# Mutations in a minibinder against a DUF86 domain-containing protein

Target, a DUF86 domain-containing protein from Bacteroidota: MTEKEKKFLSDISNSIELIRNFTKETSSFTDYQKDPKTKSAVERHLGIIGEAVNKFLKESPDNSLYSASQIISLRNRLVHSYDNVDDAIIWSILTRHLDPLMDEIKSKLD

Starting minibinder, 65 residues: SVDELKDKAVDILGNRYWSLWAEIGAKSGGDTEDPETQKELDKVHDIFKKLFKKTFKKIEELEKQ

Computed backbone of the complex, before any changes:
């Protein structure tokens, strides 16, 4: 695995860890919905994750990452859409889909 | 409680959304930049956005009964 590939994977894992820290006191969807500061920080790092996923796959085209198409599409909506990404969709990603991605990245970096 | 019902709704519907999104991405052979794939993903996103809005409104109405 090249140093560029390792860097992109590390960027993804670092942003996931930041999201985990931002949301460690957020115990429910309603808490998330009422917290515009946390929502803004999460959305920024989901965008960073989506860009790093895209760059990793361009650098390593025969490789794969958990839910890569969904994560890249999410980043595209966060950057280019007039409509906000729905808080419920983001909350479901935070609660169900970051851990599988992190586990895969840690396995690849081993 | 309303919070508990909302959390369950987000879990069930969000996972359904994610699975459908995965199927659409897989049909494109993993080409996440394909314009037709992105268009389909956007349609699914908008459908679920409306579905969440309706579901949460219903949950809130049930709380008041």
């Amino acid at each position: 695995m090249t140093e560029k590939e390792k860097k992109f994977l590390s960027d993804i894992s670092n942003s996931i860890e930041l999201i985990r820290n931002f949301t460690k006191e957020t115990s429910s969807f309603t808490d998330y919905q009422k917290d515009p500061k946390t929502k803004s920080a999460v959305e920024r790092h989901l965008g960073i994750i989506g860009e790093a996923v895209n760059k990793f796959l361009k650098e390593s085209p025969d490789n794969s990452l958990y839910s890569a198409s969904q994560i890249i599409s999410l980043r595209n909506r966060l950057v280019h859409s007039y409509d906000n990404v729905d808080d419920a969709i983001i909350w479901s990603i935070l609660t169900r889909h970051l851990d599988p991605l992190m586990d895969e990245i840690k396995s690849k970096l081993d | 409680s309303v919070d508990e019902l909302k959390d369950k709704a987000v879990d069930i519907l969000g996972n359904r959304y994610w699975s459908l999104w995965a199927e659409i991405g897989a049909k494109s052979g993993g080409d996440t930049e394909d314009p037709e794939t992105q268009k389909e993903l956007d349609k699914v996103h908008d459908i679920f956005k409306k579905l969440f809005k309706k579901t949460f409104k219903k949950i809130e109405e049930l709380e008041k009964q």

The site is largely helical. It combines a hydrophobic patch (target Phe29, Ala88, Ile89 and Trp91), a polar stretch (target Ser69, Gln70 and Ser73) and the target's basic Arg77 and Arg96. The binder covers it with two helices and their connecting loop. All structures and changes in binding are computed, not measured. Each mutant is built on and compared with the current lead, initially the starting design.

## Gly25Leu and Leu51Ile

The Gly25Leu/Leu51Ile mutant is predicted to bind the target better. In helix 1, Gly25 only grazes target Ser69, whereas leucine lies against Ser69, Gln70 and Ser73. Binder position 51 makes no lasting contact either way, so added coverage is the likelier cause, though neither mutation is tested alone. Both are carried forward.

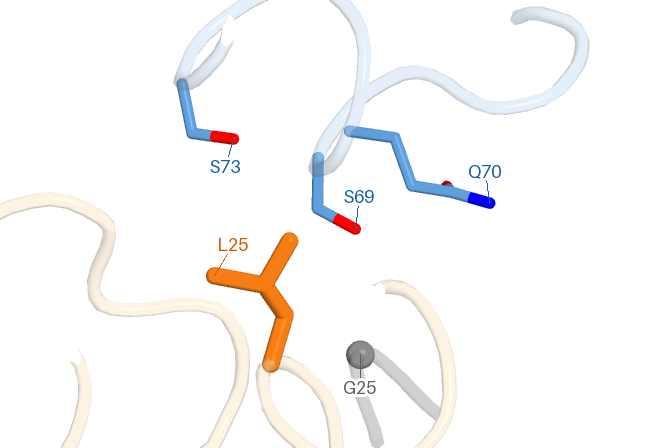
Gly25Leu beside target Ser69, Gln70 and Ser73, with the old side chain gray, the new one orange and target residues blue. In every panel, a dashed line is a polar contact in that particular model; only those that persist from model to model count as bonds in the text.

## Tyr17Gln and Trp21His

With Tyr17Gln and Trp21His, the binder is expected to bind about as tightly. In helix 1, glutamine keeps the tyrosine's contact with target Ile89. Histidine gives up most of the tryptophan's packing against target Gln70, Ser73, Leu74 and Arg77, so the contacts do not readily explain the tolerance. The current lead stands.

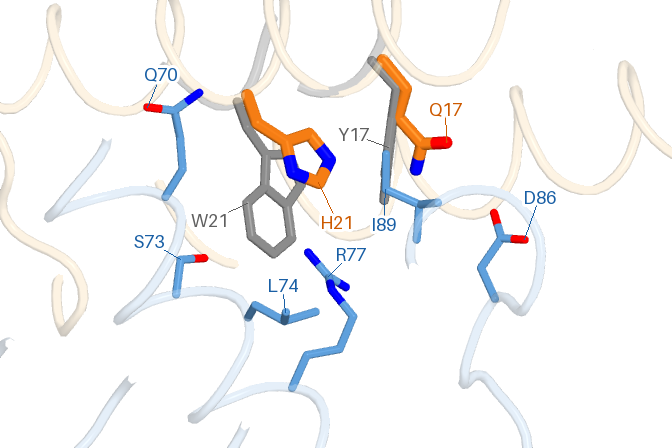
Trp21His and Tyr17Gln with target Gln70, Ser73, Leu74, Arg77 and Ile89.

## Val10Asn and Phe56Gly

Following Val10Asn and Phe56Gly, predicted binding is sharply reduced. Binder Val10 sits among target Phe29, Ala88, Trp91 and Ser92, and the polar asparagine keeps only the first two. In helix 2, glycine removes the ring that meets target Phe29. Both mutations plausibly uncover the same hydrophobic patch, and neither is kept.

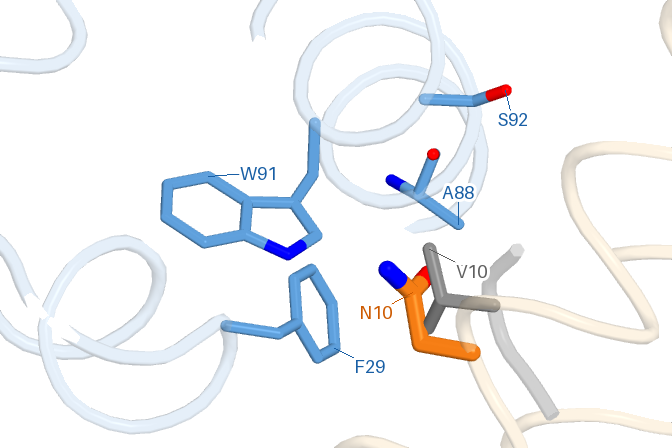
Val10Asn with target Phe29, Ala88, Trp91 and Ser92.

## Phe48Tyr

Modelling of Phe48Tyr gives essentially unaltered binding. This helix 2 phenylalanine only brushes target Val85, and tyrosine finds no stable partner, suggesting that the added hydroxyl has little to engage. The mutation is not retained.

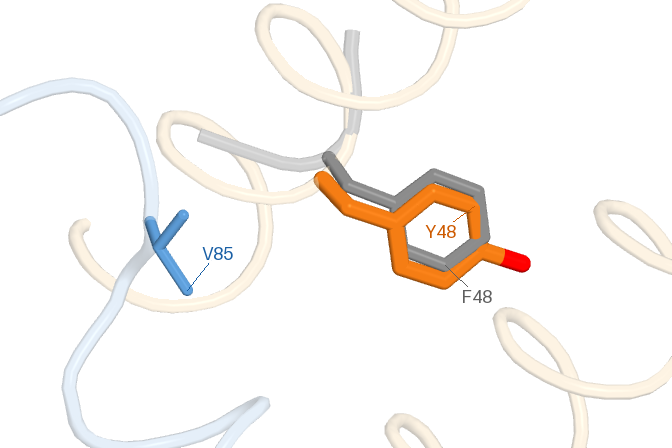
Phe48Tyr with target Val85.

## Val10Glu and Gly14Leu

Val10Glu with Gly14Leu makes the binder's computed hold far looser. In helix 1, Leu14 adds packing against target Ala88, Ile89 and Ser92, but Glu10 scarcely reaches the patch that valine fills. Binder Asp3 and Asp7 also lose their hydrogen bonds. Charge at a nonpolar surface, crowding by leucine or both could be responsible. Both mutations are dropped.

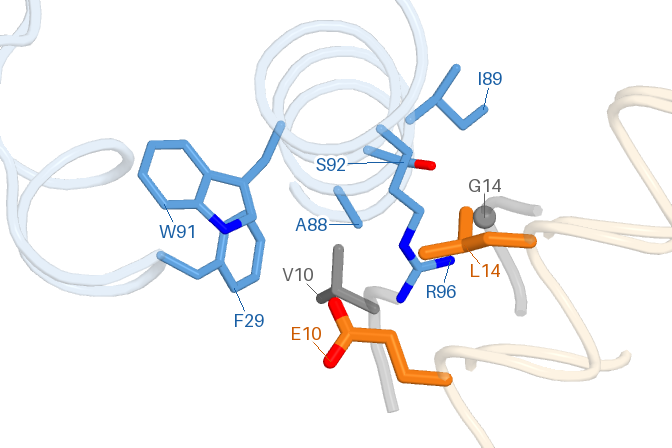
Val10Glu and Gly14Leu with target Phe29, Ala88, Ile89, Trp91 and Ser92.

## Lys6Tyr

The Lys6Tyr mutant is predicted to bind about as well as the current lead. Early in helix 1, tyrosine rests on target Thr30, which lysine hardly reaches, while binder Val10 loses target Ser92. The changes may offset each other, and Lys6 stays.

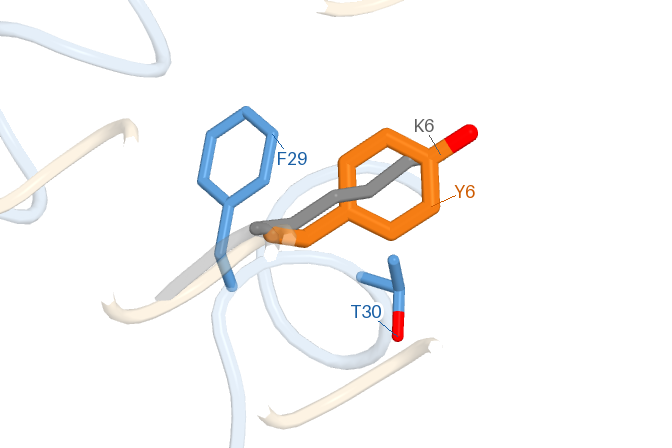
Lys6Tyr with target Phe29 and Thr30.

## Asp7Met, Asn15Trp and His45Arg

With Asp7Met, Asn15Trp and His45Arg, the binder is expected to bind far less tightly. In the current lead, Asp7 hydrogen-bonds to the backbone of target Phe29, Asn15 meets target Arg96, and His45 meets target Val85. The mutant cannot be placed reliably on the target, so no new contacts are available to explain the loss. It is discarded.

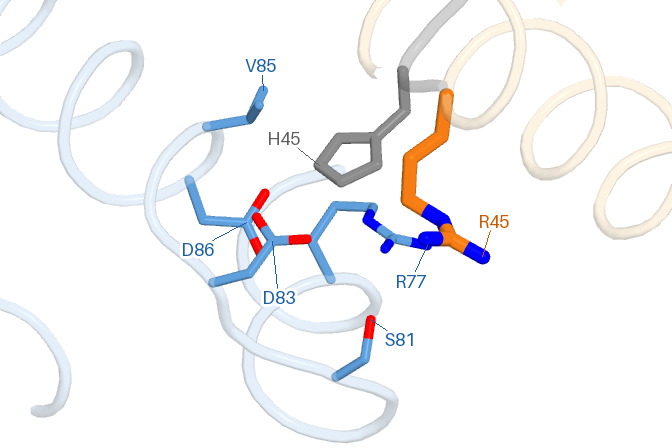
His45Arg with target Arg77, Asp83, Val85 and Asp86.

## Ala22Ile

Following Ala22Ile, modelled binding is greatly reduced. Either residue at this helix 1 position touches target Gln70, but with isoleucine, binder Trp18 loses its hydrogen bond to target Ser67 and its contact with Ile71. Binder Leu25 also loses target Ser73. The branched side chain probably wedges the helices of binder and target apart, and it is not kept.

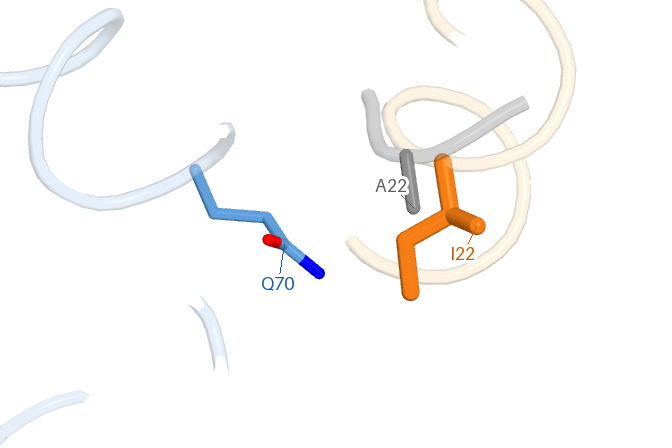
Ala22Ile with target Gln70.

## Ala22Gly

Modelling of Ala22Gly gives improved binding. Glycine makes less contact with target Gln70 than alanine does, while the distant binder Phe56 regains target Ala88. Taken with the isoleucine result, this suggests that less bulk here lets the binder seat better. This mutant becomes the current lead.

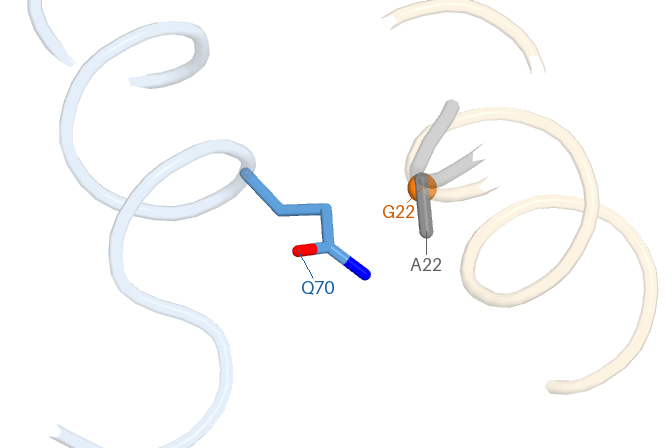
Ala22Gly with target Gln70.

## Asp7Glu, Tyr17Leu and Trp21Ile

Together, Asp7Glu, Tyr17Leu and Trp21Ile loosen the binder's predicted hold. Glu7 keeps the bond to target Phe29 and adds one to Trp91, and Leu17 still meets target Ile89. Ile21, however, retains only target Gln70, losing Leu74, Arg77 and a hydrogen bond to Ser73. Losing the ring may matter, although histidine is tolerated there with little contact. None is carried forward.

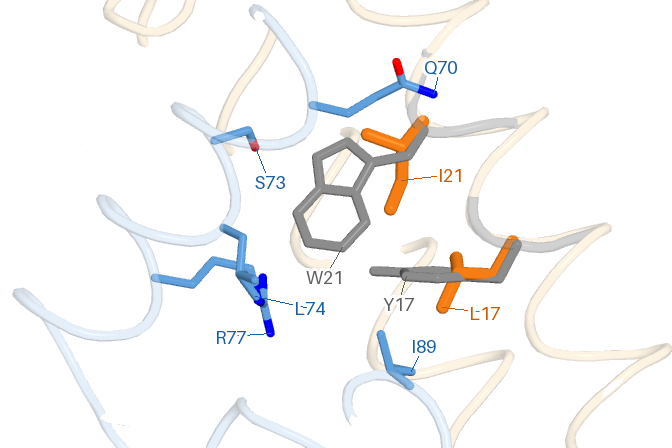
Trp21Ile and Tyr17Leu with target Gln70, Ser73, Leu74, Arg77 and Ile89.

## Trp21Phe and His45Trp

The Trp21Phe/His45Trp mutant is computed to bind about as well. Phe21 keeps target Gln70 and Ser73 but loses Leu74, Arg77 and the hydrogen bond. From helix 2, Trp45 adds target Leu74, Asp86 and Ile89 to the histidine's contacts with Arg77 and Val85. One ring may compensate for the other. The current lead is unchanged.

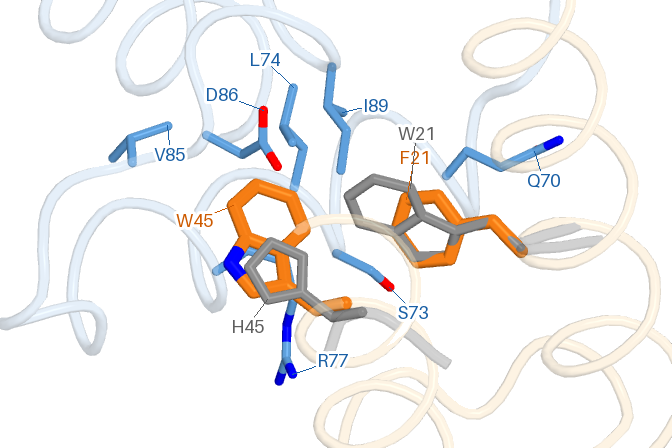
Trp21Phe and His45Trp with target Gln70, Ser73, Leu74, Arg77, Val85 and Ile89.

## Val10Ala, Asn15Arg and Asp42Thr

With Val10Ala, Asn15Arg and Asp42Thr, the binder is expected to bind much less tightly. Ala10 reaches only target Phe29. Arg15 loses the asparagine's hydrogen bond to target His97 and brings positive charge beside target Arg96. Thr42 replaces a salt bridge to target Arg77 with a hydrogen bond. Lost packing and repulsion may both contribute, and the mutant is set aside.

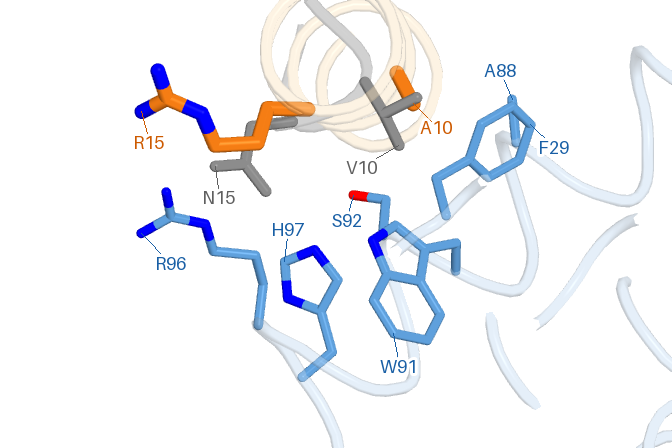
Val10Ala and Asn15Arg with target Phe29, Ala88, Trp91, Arg96 and His97.

## Trp18Leu and His45Leu

Following Trp18Leu and His45Leu, predicted binding falls steeply. Binder Trp18 lies among target Ser67, Gln70, Ile71, Ile93 and His97, hydrogen-bonding to Ser67. Leu18 instead meets target Ser92, Arg96 and His97, Leu45 trades target Val85 for Ile89, and the binder shifts position. The indole may be an anchor that leucine cannot replace. Neither mutation is kept.

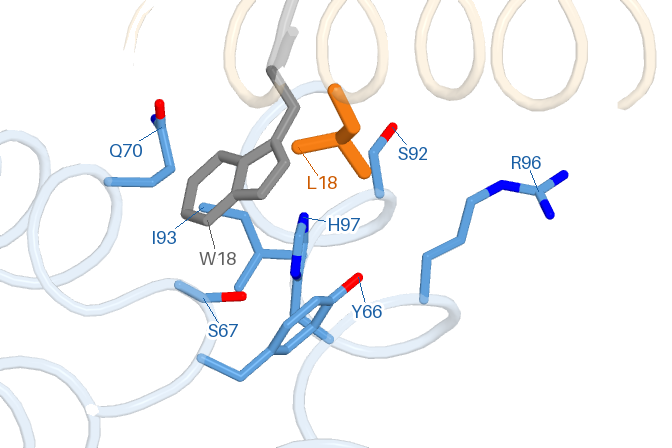
Trp18Leu with target Ser67, Gln70, Ser92, Ile93, Arg96 and His97.

## Lys6Gln, Asp7Asn and Thr32Glu

Modelling of Lys6Gln, Asp7Asn and Thr32Glu gives impaired binding. Gln6 gains a hydrogen bond to target Thr30, and Asn7 preserves the aspartate's contacts. In the loop, Glu32 hydrogen-bonds to target Ser73 and Asn76 but gives up the threonine's packing against Ser69 and Ile72. The new bonds, which compete with water, may not repay that loss. The current lead stands.

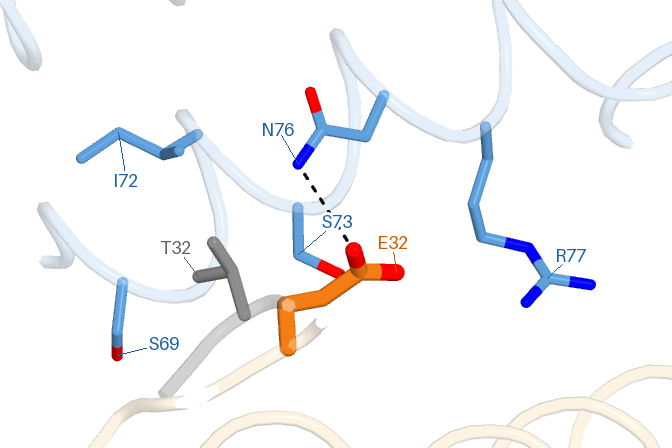
Thr32Glu with target Ser69, Ile72, Ser73 and Asn76.

## Asn15Phe and Trp18Thr

Asn15Phe with Trp18Thr leaves the computed hold much looser. Phe15 leans on target Arg96 in place of a hydrogen bond to His97. The small Thr18 keeps a backbone hydrogen bond to target Gln70 but loses Ser67, Ile71 and Ile93. This again points to the tryptophan without isolating it. Both mutations are dropped.

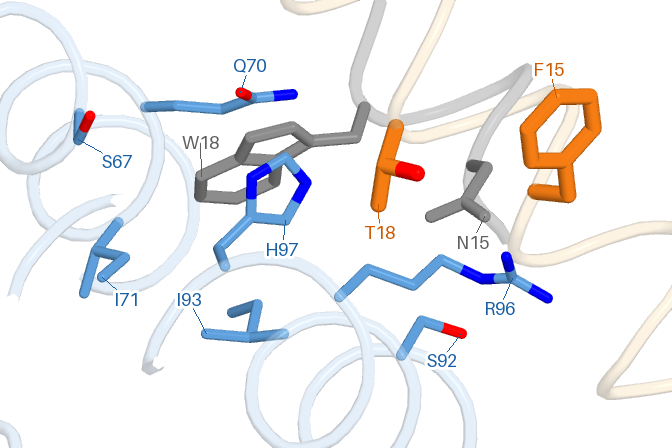
Trp18Thr and Asn15Phe with target Ser67, Gln70, Ile71, Ile93, Arg96 and His97.

## Leu25Glu and Lys49Glu

The Leu25Glu/Lys49Glu mutant is predicted to bind worse. Glu25 hydrogen-bonds to target Ser73 but loses the leucine's contact with Gln70. In helix 2, Lys49 lies against target Asp86, whereas glutamate meets target Val85 and approaches the like-charged Asp83. Reduced packing and repulsion are both plausible causes, and neither mutation is retained.

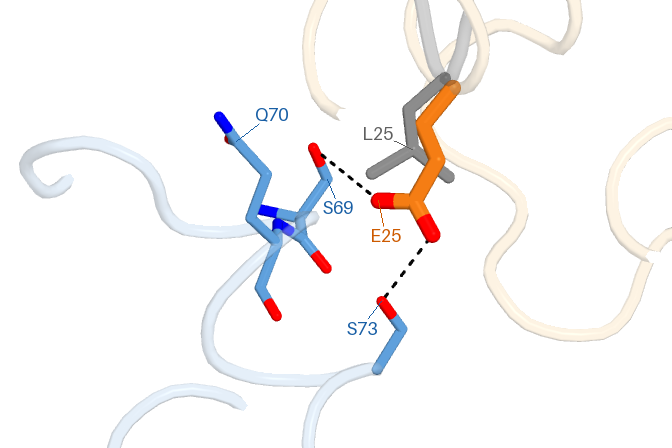
Leu25Glu with target Ser69, Gln70 and Ser73.

## Asn15Gln, Gln38Glu and Ile47Glu

With Asn15Gln, Gln38Glu and Ile47Glu, the binder is expected to bind more tightly. In helix 2, Gln38 only skims target Arg77, whereas glutamate forms a salt bridge to it alongside binder Asp42. Gln15 exchanges a hydrogen bond to target His97 for packing against Arg96, and binder position 47 has no persistent contact before or after. The salt bridge is a plausible contributor, though it is not isolated. All three mutations enter the current lead.

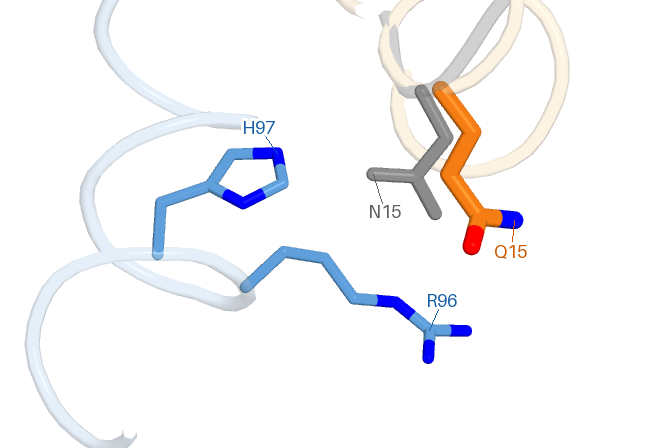
Asn15Gln with target Arg96 and His97.

## Asp42Ser

Following Asp42Ser, predicted binding is about the same. The salt bridge to target Arg77 becomes a hydrogen bond, and binder Lys49 loses target Asp86. With binder Glu38 also pairing with that arginine, a second charge may be dispensable. Asp42 stays.

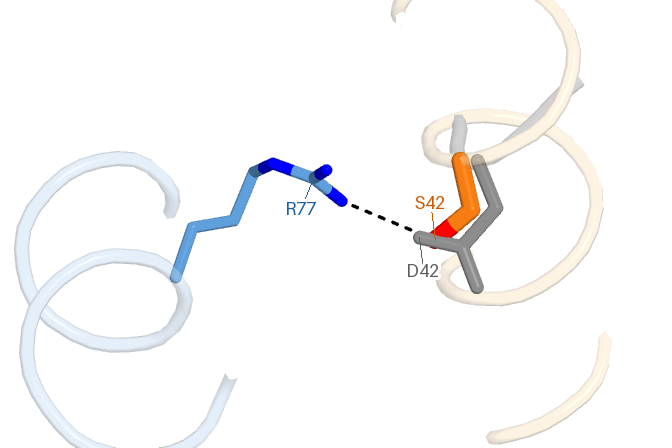
Asp42Ser with target Arg77.

## The final design and what the target favors

The best design carries Asn15Gln, Ala22Gly, Gly25Leu, Gln38Glu, Ile47Glu and Leu51Ile. It is predicted to bind far better than the starting design, and its interface is modelled with confidence.

Final sequence: SVDELKDKAVDILGQRYWSLWGEILAKSGGDTEDPETEKELDKVHDEFKKIFKKTFKKIEELEKQ

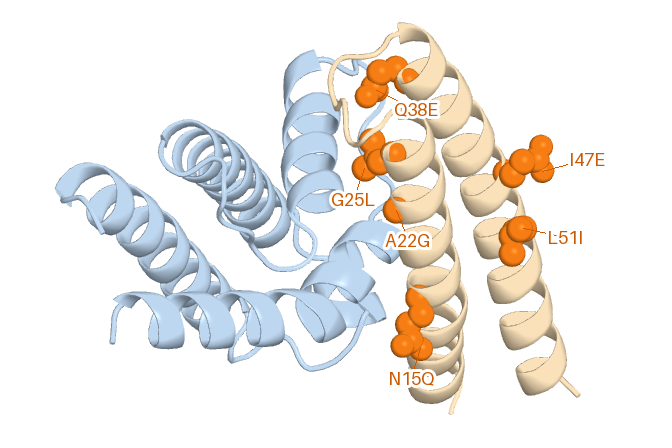
The final complex, with the target pale blue, the binder pale orange and side chains that differ from the start as orange spheres.

The predictions favor an interface carried mainly by binder helix 1: valine at position 10 on the hydrophobic patch, tryptophan at 18 between target Ser67, Ile71 and Ile93, glycine at 22 opposite target Gln70, and leucine at 25 across target Ser69 and Ser73. Position 21 appears to accept several aromatic rings. Elsewhere, they favor threonine at loop position 32, an acidic residue at 38 facing target Arg77, aspartate or serine at 42, and lysine at 49 near target Asp86.

They disfavor bulk at binder position 22, small or polar residues at 10, smaller replacements for Trp18, and like charges beside target Arg96 or Asp83. Among these preferences, only those at positions 22 and 42 rest on single mutations; the rest are inferred from combinations.